Scientist: A glycine in a loop just past a helix marks this site on UPF0235 protein GCM10007047_12770, from Cerasicoccus arenae.

The target is: MALMIRIFASPKASRTEIAGWQEDTLKVRIAAPPVDGQANTELVKFLAKHLGLPKRAVTIVSGEGGRRKVIAVEEMSTTELMAKLPPR

The starting nanobody is: QVQLVETGGGLVQAGGSLRLSCVASGGTFSIYRAGWFRQAPGKERDFVAGIRWEDGETYYQDSVKGRFTISRDNAKNTVYLQMNSLKPEDTAVYYCKAAIRLDPEDDDLELVWGRGTLVTVSS

Folding the sequences together gives this model.
Amino acid sequence: MALMIRIFASPKASRTEIAGWQEDTLKVRIAAPPVDGQANTELVKFLAKHLGLPKRAVTIVSGEGGRRKVIAVEEMSTTELMAKLPPR
Amino acid sequence: QVQLVETGGGLVQAGGSLRLSCVASGGTFSIYRAGWFRQAPGKERDFVAGIRWEDGETYYQDSVKGRFTISRDNAKNTVYLQMNSLKPEDTAVYYCKAAIRLDPEDDDLELVWGRGTLVTVSS
Repeated sequence: MALMIRIFASPKASRTEIAGWQEDTLKVRIAAPPVDGQANTELVKFLAKHLGLPKRAVTIVSGEGGRRKVIAVEEMSTTELMAKLPPR
Repeated sequence: QVQLVETGGGLVQAGGSLRLSCVASGGTFSIYRAGWFRQAPGKERDFVAGIRWEDGETYYQDSVKGRFTISRDNAKNTVYLQMNSLKPEDTAVYYCKAAIRLDPEDDDLELVWGRGTLVTVSS
């Protein structure tokens, strides 16, 4: 079963990085413009590498066109996922 | 095809120590991350410890912090788990997992699992 993460994505950043939590939403800065799916591609690539997963295990399931997104993460338990994300 | 082979499991008394090894081999690849997972009887497989290959940054499940140490030998494509102060609750099959790159031109990763090695901690 997939784990769901709420993301607030901020494109056009100087580097792609996790910026911490705001309530239940993980803030992520994206080093890509928000055009032609480039920010979404960078977000998925970054999260997959950050978590050590194939890209296919990380998918945007909601919010493809907006800054607020829901990401499904497969092949990872809650314990592992939380160990690799900042504390809340 | 890349294979992971764990060794070092066995029977040990509570308070004792074991060192697990996991060797990755088979073809051309590089390791991006490696880790140890365990599955106790009647439970789901769960994360124990992980290491980022590039810089050696480590991550641990809370229940093993201070007792278990993950490390790697880059030249041997080997990841280790030193398990100290073992408790009966640590009894499980321990699995090695690696996220690897097969093609340096491709950023995508493949996941590979070992077959597991049994650790039994008696009281």

How do they meet?

Colleague: All the structures and outcomes here are computed, not measured. The binder's CDR loops surround that glycine, target Gly52, while its framework lies against the target helix carrying Thr79, Glu80 and Ala83.

Scientist: In the binder, take arginine 33 to glutamate with lysine 97 to aspartate. Arg33 touches target His50 and Gly52, near Lys84, and Lys97 forms a salt bridge with target Glu80.

Colleague: The predicted loss is large, and no reliable pose emerges. Two new acids near target Glu80 may repel it, but neither edit can be blamed alone.

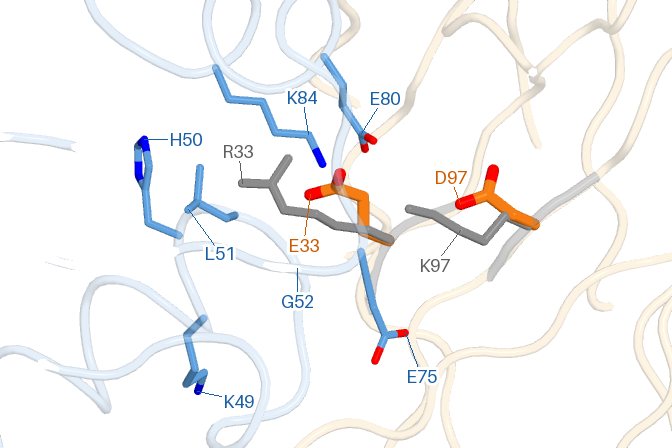
Arginine 33 to glutamate and lysine 97 to aspartate on the parent's pose near target Glu80 and Lys84, with old side chains gray, new ones orange and target residues blue. Here and below, any dashes link polar atoms that lie close in one sampled model; the text goes by what most predictions agree on, which may be fewer bonds.

Scientist: What about tyrosine 32 to histidine? In CDR1, Tyr32 rests against target Lys49 and hydrogen-bonds to its backbone.

Colleague: This mutant is a better predicted binder and becomes the parent sequence. His32 makes the same contacts, so they don't explain the gain.

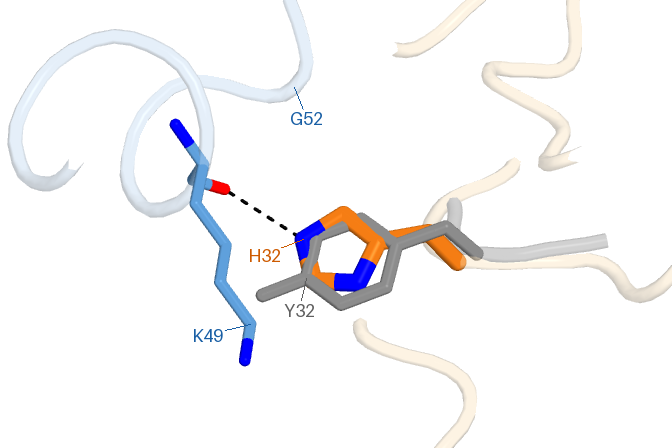
Tyrosine 32 to histidine, beside target Lys49 and Gly52.

Scientist: And glutamate 57 to serine? That CDR2 residue has no lasting target contact.

Colleague: It is predicted to impair binding severely. The mutant cannot be placed with confidence, and the contacts offer no reason why.

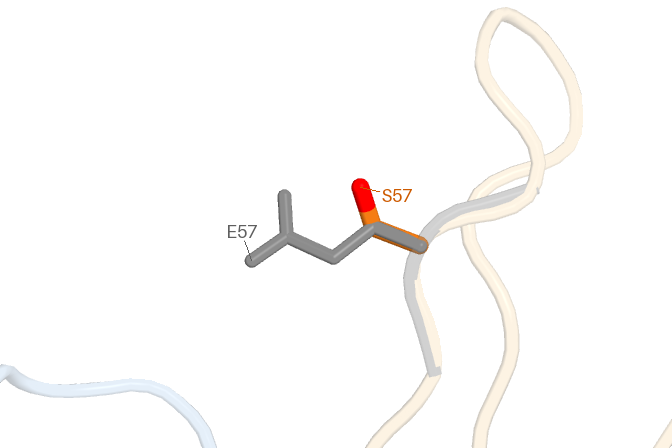
Glutamate 57 to serine on the parent's pose, with no target residue close enough to show.

Scientist: Suppose we pair alanine 34 to methionine with arginine 52 to tryptophan. Neither binder residue touches the target consistently.

Colleague: The predicted effect is positive, and both edits carry forward. Met34 makes no steady contact, while Trp52 lies against target Leu51, Gly52 and Lys84. Binder Arg33 moves its backbone hydrogen bonding from target His50 to Leu51 and Gly52, and no longer sits near Lys84. Added packing and less repulsion may help, though the edits aren't separated.

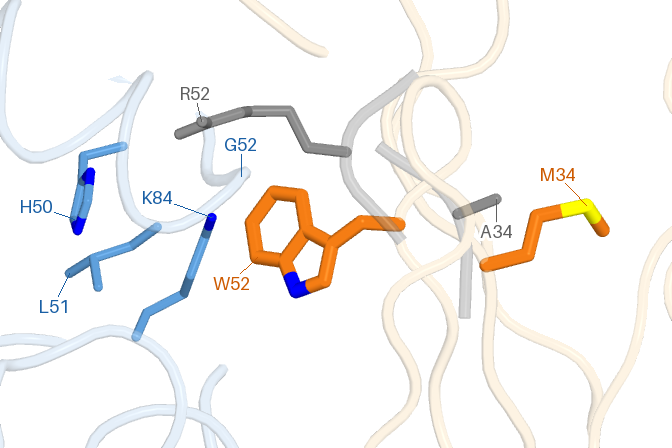
Arginine 52 to tryptophan and alanine 34 to methionine, with target Leu51, Gly52 and Lys84.

Scientist: Now tryptophan 52 to aspartate with lysine 97 to tyrosine? Trp52 has that packing, and Lys97 here hydrogen-bonds to the backbone of target Glu75.

Colleague: That gives a far poorer predicted binder. It docks differently, with Asp52 off the target and Tyr97 against target Ala83. Losing either old interaction could be responsible.

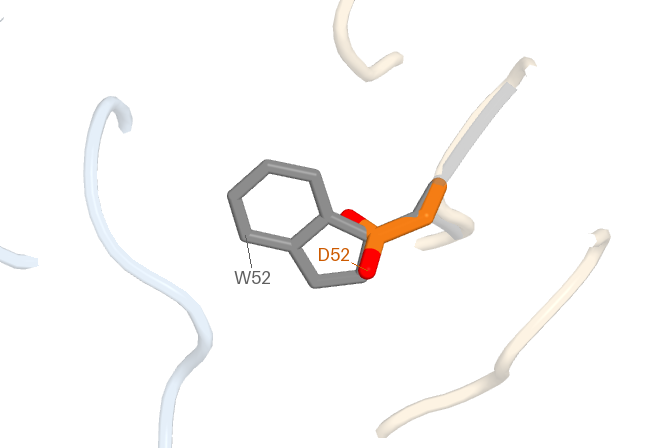
Tryptophan 52 to aspartate, with the parent overlaid on the new pose and no target residue close enough to show.

Scientist: How about tryptophan 52 to tyrosine, changing the ring that meets target Leu51, Gly52 and Lys84?

Colleague: Predicted binding is essentially unchanged, so Trp52 stays. Tyr52 touches target Leu51 and Lys84 and hydrogen-bonds to the Leu51 backbone, perhaps making up for its smaller ring.

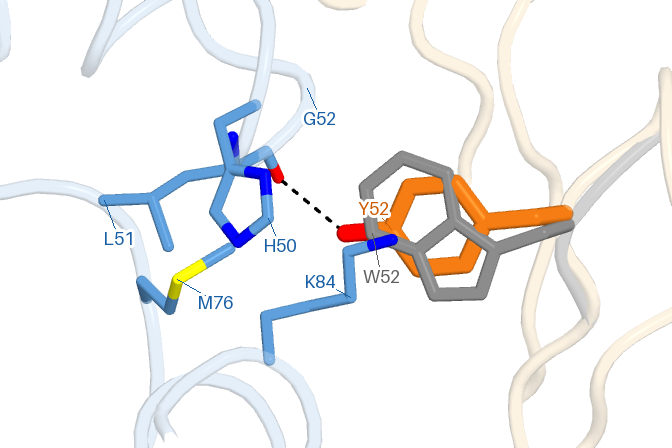
Tryptophan 52 to tyrosine, near target Leu51, Gly52 and Lys84.

Scientist: Consider histidine 32 to arginine with aspartate 108 to isoleucine. His32 bonds to the backbone of target Lys49, while Asp108 lies against target Lys55 and bonds to its backbone.

Colleague: The predicted effect is strongly negative, leaving no dependable pose. Adding a positive charge and removing an acid probably suits this lysine-rich patch badly, but each edit's share is unknown.

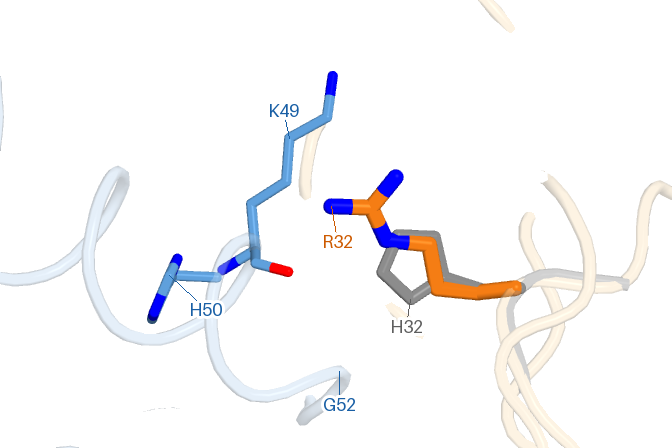
Histidine 32 to arginine on the parent's pose, near target Lys49, His50 and Gly52.

Scientist: What does arginine 33 to glutamate do alone? Arg33 currently bonds to the backbone of target Leu51 and Gly52 and pairs with Glu80.

Colleague: It brings a predicted gain and enters the parent sequence. Glu33 forms a salt bridge with target Lys84, which seems to outweigh sitting near Glu80. Binder Phe37 regains contact with target Glu80, and binder Asp46 with target Ser77. This points to Asp97 as the trouble in the first mutant, although the background has changed.

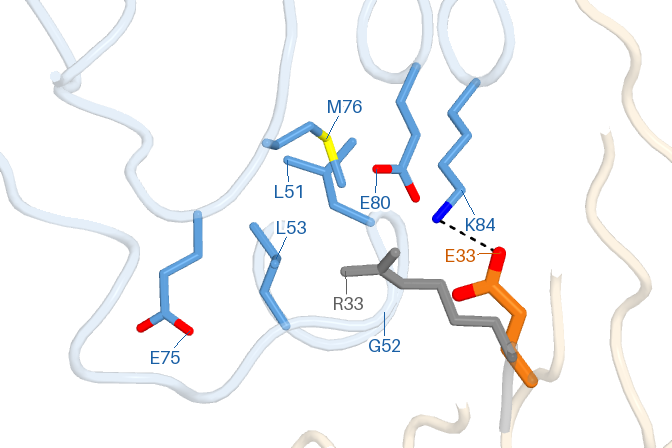
Arginine 33 to glutamate, with target Gly52, Glu80 and Lys84.

Scientist: Then glutamate 33 to aspartate, keeping the charge that pairs with target Lys84?

Colleague: The result is a large predicted loss. The pose changes, and Asp33 only grazes target Met4. One carbon shorter, it may be unable to reach the lysine.

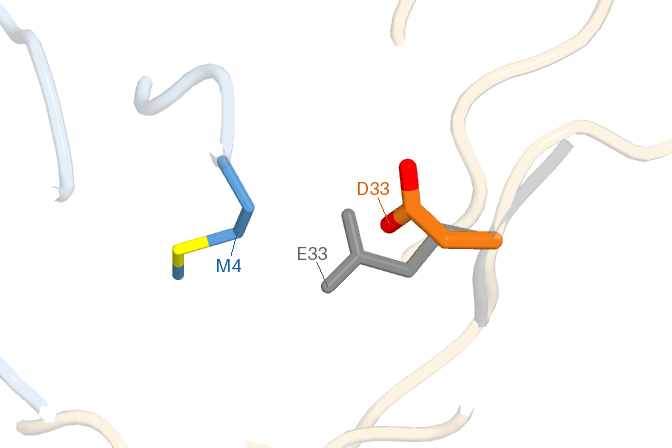
Glutamate 33 to aspartate near target Met4, with the parent overlaid on the new pose.

Scientist: In CDR3, what of aspartate 108 to arginine, at the contact with target Lys55?

Colleague: This mutant is a much poorer predicted binder. It sits differently, with Arg108 just brushing target Thr79. Arginine probably cannot replace the backbone hydrogen bond, and the lysine may repel it.

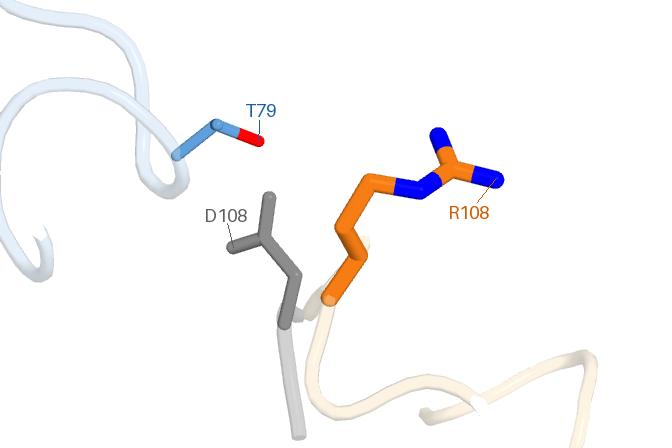
Aspartate 108 to arginine near target Thr79, with the parent overlaid on the new pose.

Scientist: And aspartate 107 to asparagine? Asp107 forms a salt bridge with target Lys45.

Colleague: The predicted effect is negative. The pose differs, and Asn107 finds no steady partner. Since the two side chains are similar in shape, the charge is likely what matters.

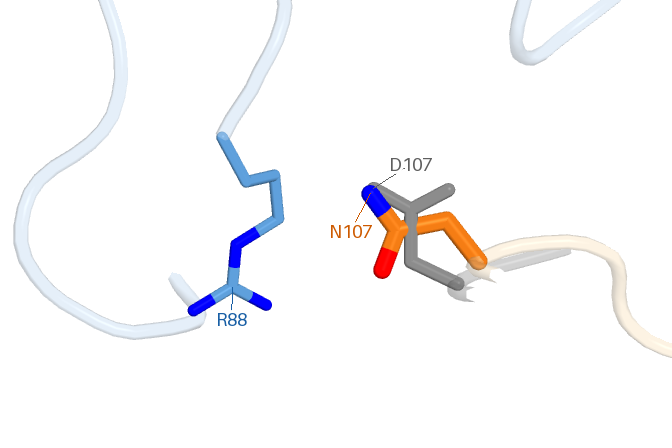
Aspartate 107 to asparagine near target Arg88, with the parent overlaid on the new pose.

Scientist: Take glutamate 33 to alanine. Glu33 has both target Lys84 and target Glu80 as neighbours.

Colleague: That is predicted to impair binding. Ala33 has no persistent contact, suggesting that the salt bridge is worth more than relief from the nearby acid.

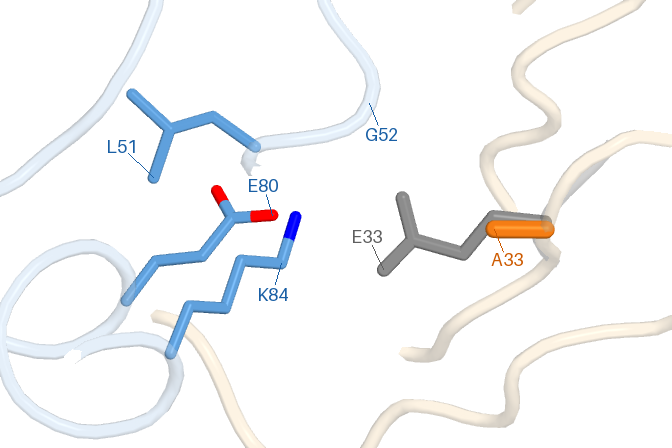
Glutamate 33 to alanine, near target Glu80 and Lys84.

Scientist: What about leucine 109 to tryptophan? Leu109 lies against target Gly52 and Leu53.

Colleague: It makes a poorer predicted binder. Trp109 touches target Lys49 and Leu53 but not Gly52, so the bulky ring may fit less closely over the loop.

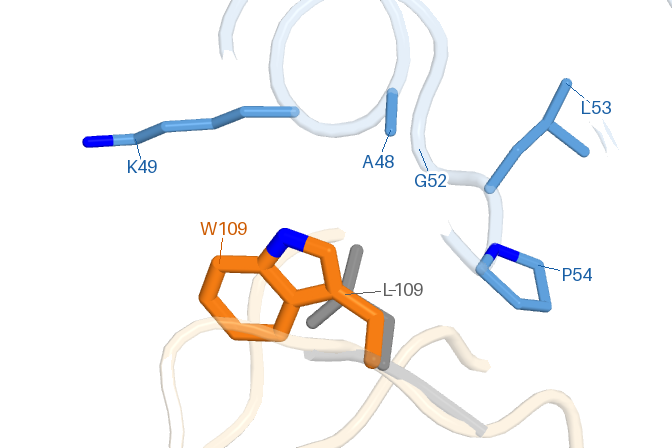
Leucine 109 to tryptophan, with target Lys49, Gly52 and Leu53.

Scientist: And tryptophan 52 to aspartate by itself? Trp52 now covers target His50, Leu51, Gly52 and Lys84.

Colleague: The predicted effect is about neutral, and the parent sequence stays. Asp52 makes no steady contact, while binder Glu33 settles against target Gly52. The ring appears dispensable in this background, which casts suspicion on Tyr97 in the earlier pair.

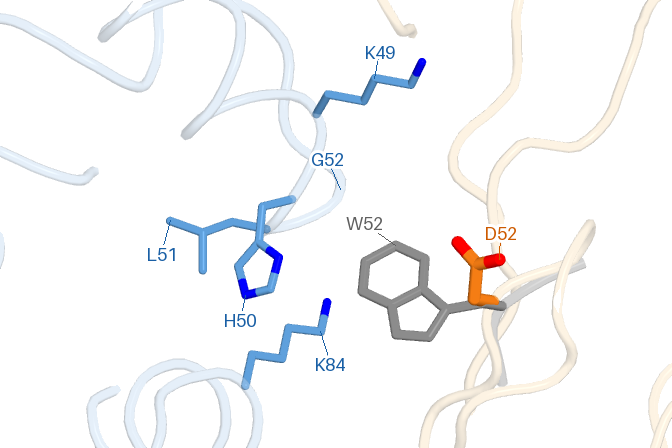
Tryptophan 52 to aspartate, beside target His50, Leu51, Gly52 and Lys84.

Scientist: What happens with lysine 97 to serine? In this parent sequence, Lys97 pairs with target Glu80.

Colleague: A large predicted loss follows. The binder adopts another pose, where Ser97 has no stable contact. The lysine probably anchors the binder to the target's acidic patch, consistent with both double mutants that replace it.

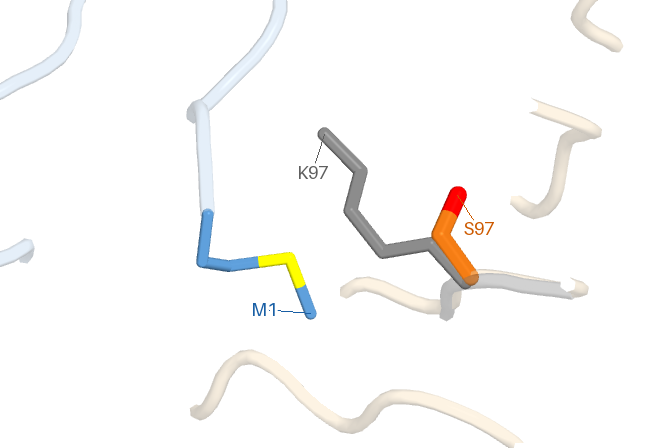
Lysine 97 to serine near target Met1, with the parent overlaid on the new pose.

Scientist: Suppose we combine histidine 32 to serine with leucine 109 to valine. His32 holds target Lys49, and Leu109 meets target Gly52 and Leu53.

Colleague: Together they are predicted to impair binding greatly. The pose shifts, Ser32 loses steady contact, and Val109 only skims target Leu3 and Thr78. Binder Ala99 also leaves target Gly52. Either shorter side chain might leave a gap.

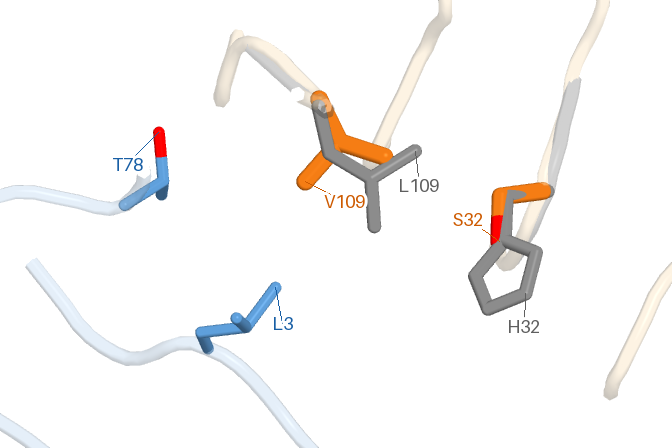
Leucine 109 to valine and histidine 32 to serine, with target Leu3 and Thr78 and the parent overlaid on the new pose.

Scientist: At those same contacts, what about histidine 32 to tyrosine with leucine 109 to glutamine?

Colleague: The predicted effect is negative. Tyr32 keeps target Lys49 and adds Gly52, while Gln109 trades packing for a hydrogen bond to the backbone of target Leu53. Binder Glu110 gains a salt bridge with target Arg56, but binder Ala99 loses target Gly52. Reduced nonpolar packing may hurt, yet tyrosine already trails histidine at 32, so glutamine cannot take all the blame.

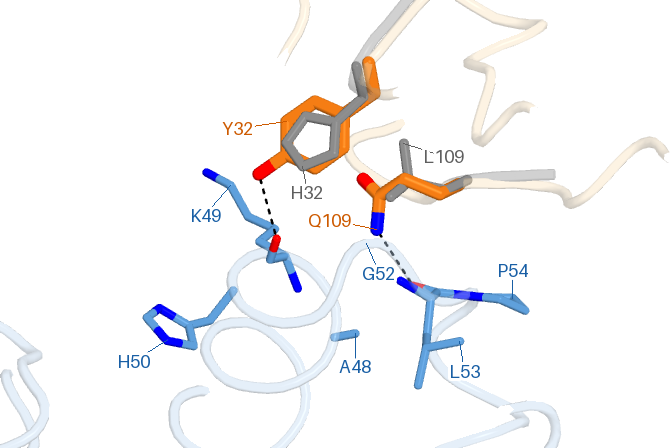
Leucine 109 to glutamine and histidine 32 to tyrosine, near target Lys49, Gly52 and Leu53.

Scientist: Which design is best overall?

Colleague: It carries tyrosine 32 to histidine, arginine 33 to glutamate, alanine 34 to methionine and arginine 52 to tryptophan. It is a far better predicted binder than the start, with a confidently modelled interface.

Its sequence is: QVQLVETGGGLVQAGGSLRLSCVASGGTFSIHEMGWFRQAPGKERDFVAGIWWEDGETYYQDSVKGRFTISRDNAKNTVYLQMNSLKPEDTAVYYCKAAIRLDPEDDDLELVWGRGTLVTVSS

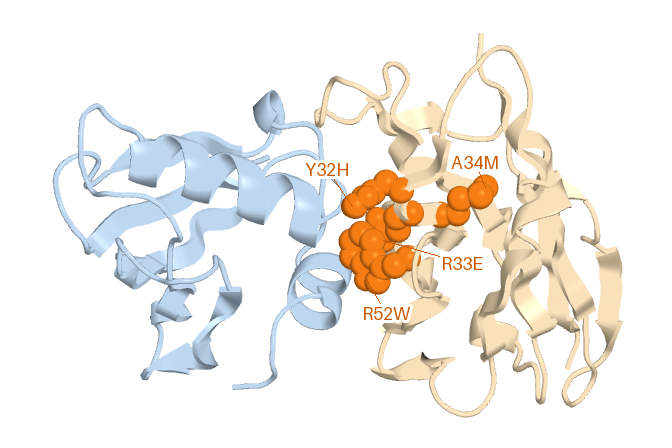
The whole final complex, with the target pale blue, the binder pale orange and side chains that differ from the start as orange spheres.

Scientist: So what does this target want from a binder?

Colleague: The predictions favor well-placed charges: binder Lys97 against target Glu80, binder Asp107 against target Lys45, and an acid of glutamate's length at 33 to reach target Lys84. Along the target's Lys49 to Lys55 stretch, they favor histidine at binder position 32 and aspartate at 108 for backbone hydrogen bonds, and a medium-sized nonpolar leucine at 109. Framework Phe37 and Phe47 cover the target helix around Glu80, though no edit tests them. Binder position 52 is tolerant despite its packing.

The predictions disfavor replacing Lys97, shortening Glu33, neutralizing Asp107, or putting arginine at 108 or tryptophan at 109. They also favor keeping binder Glu57, a reminder that a residue without steady contacts is not necessarily free to change.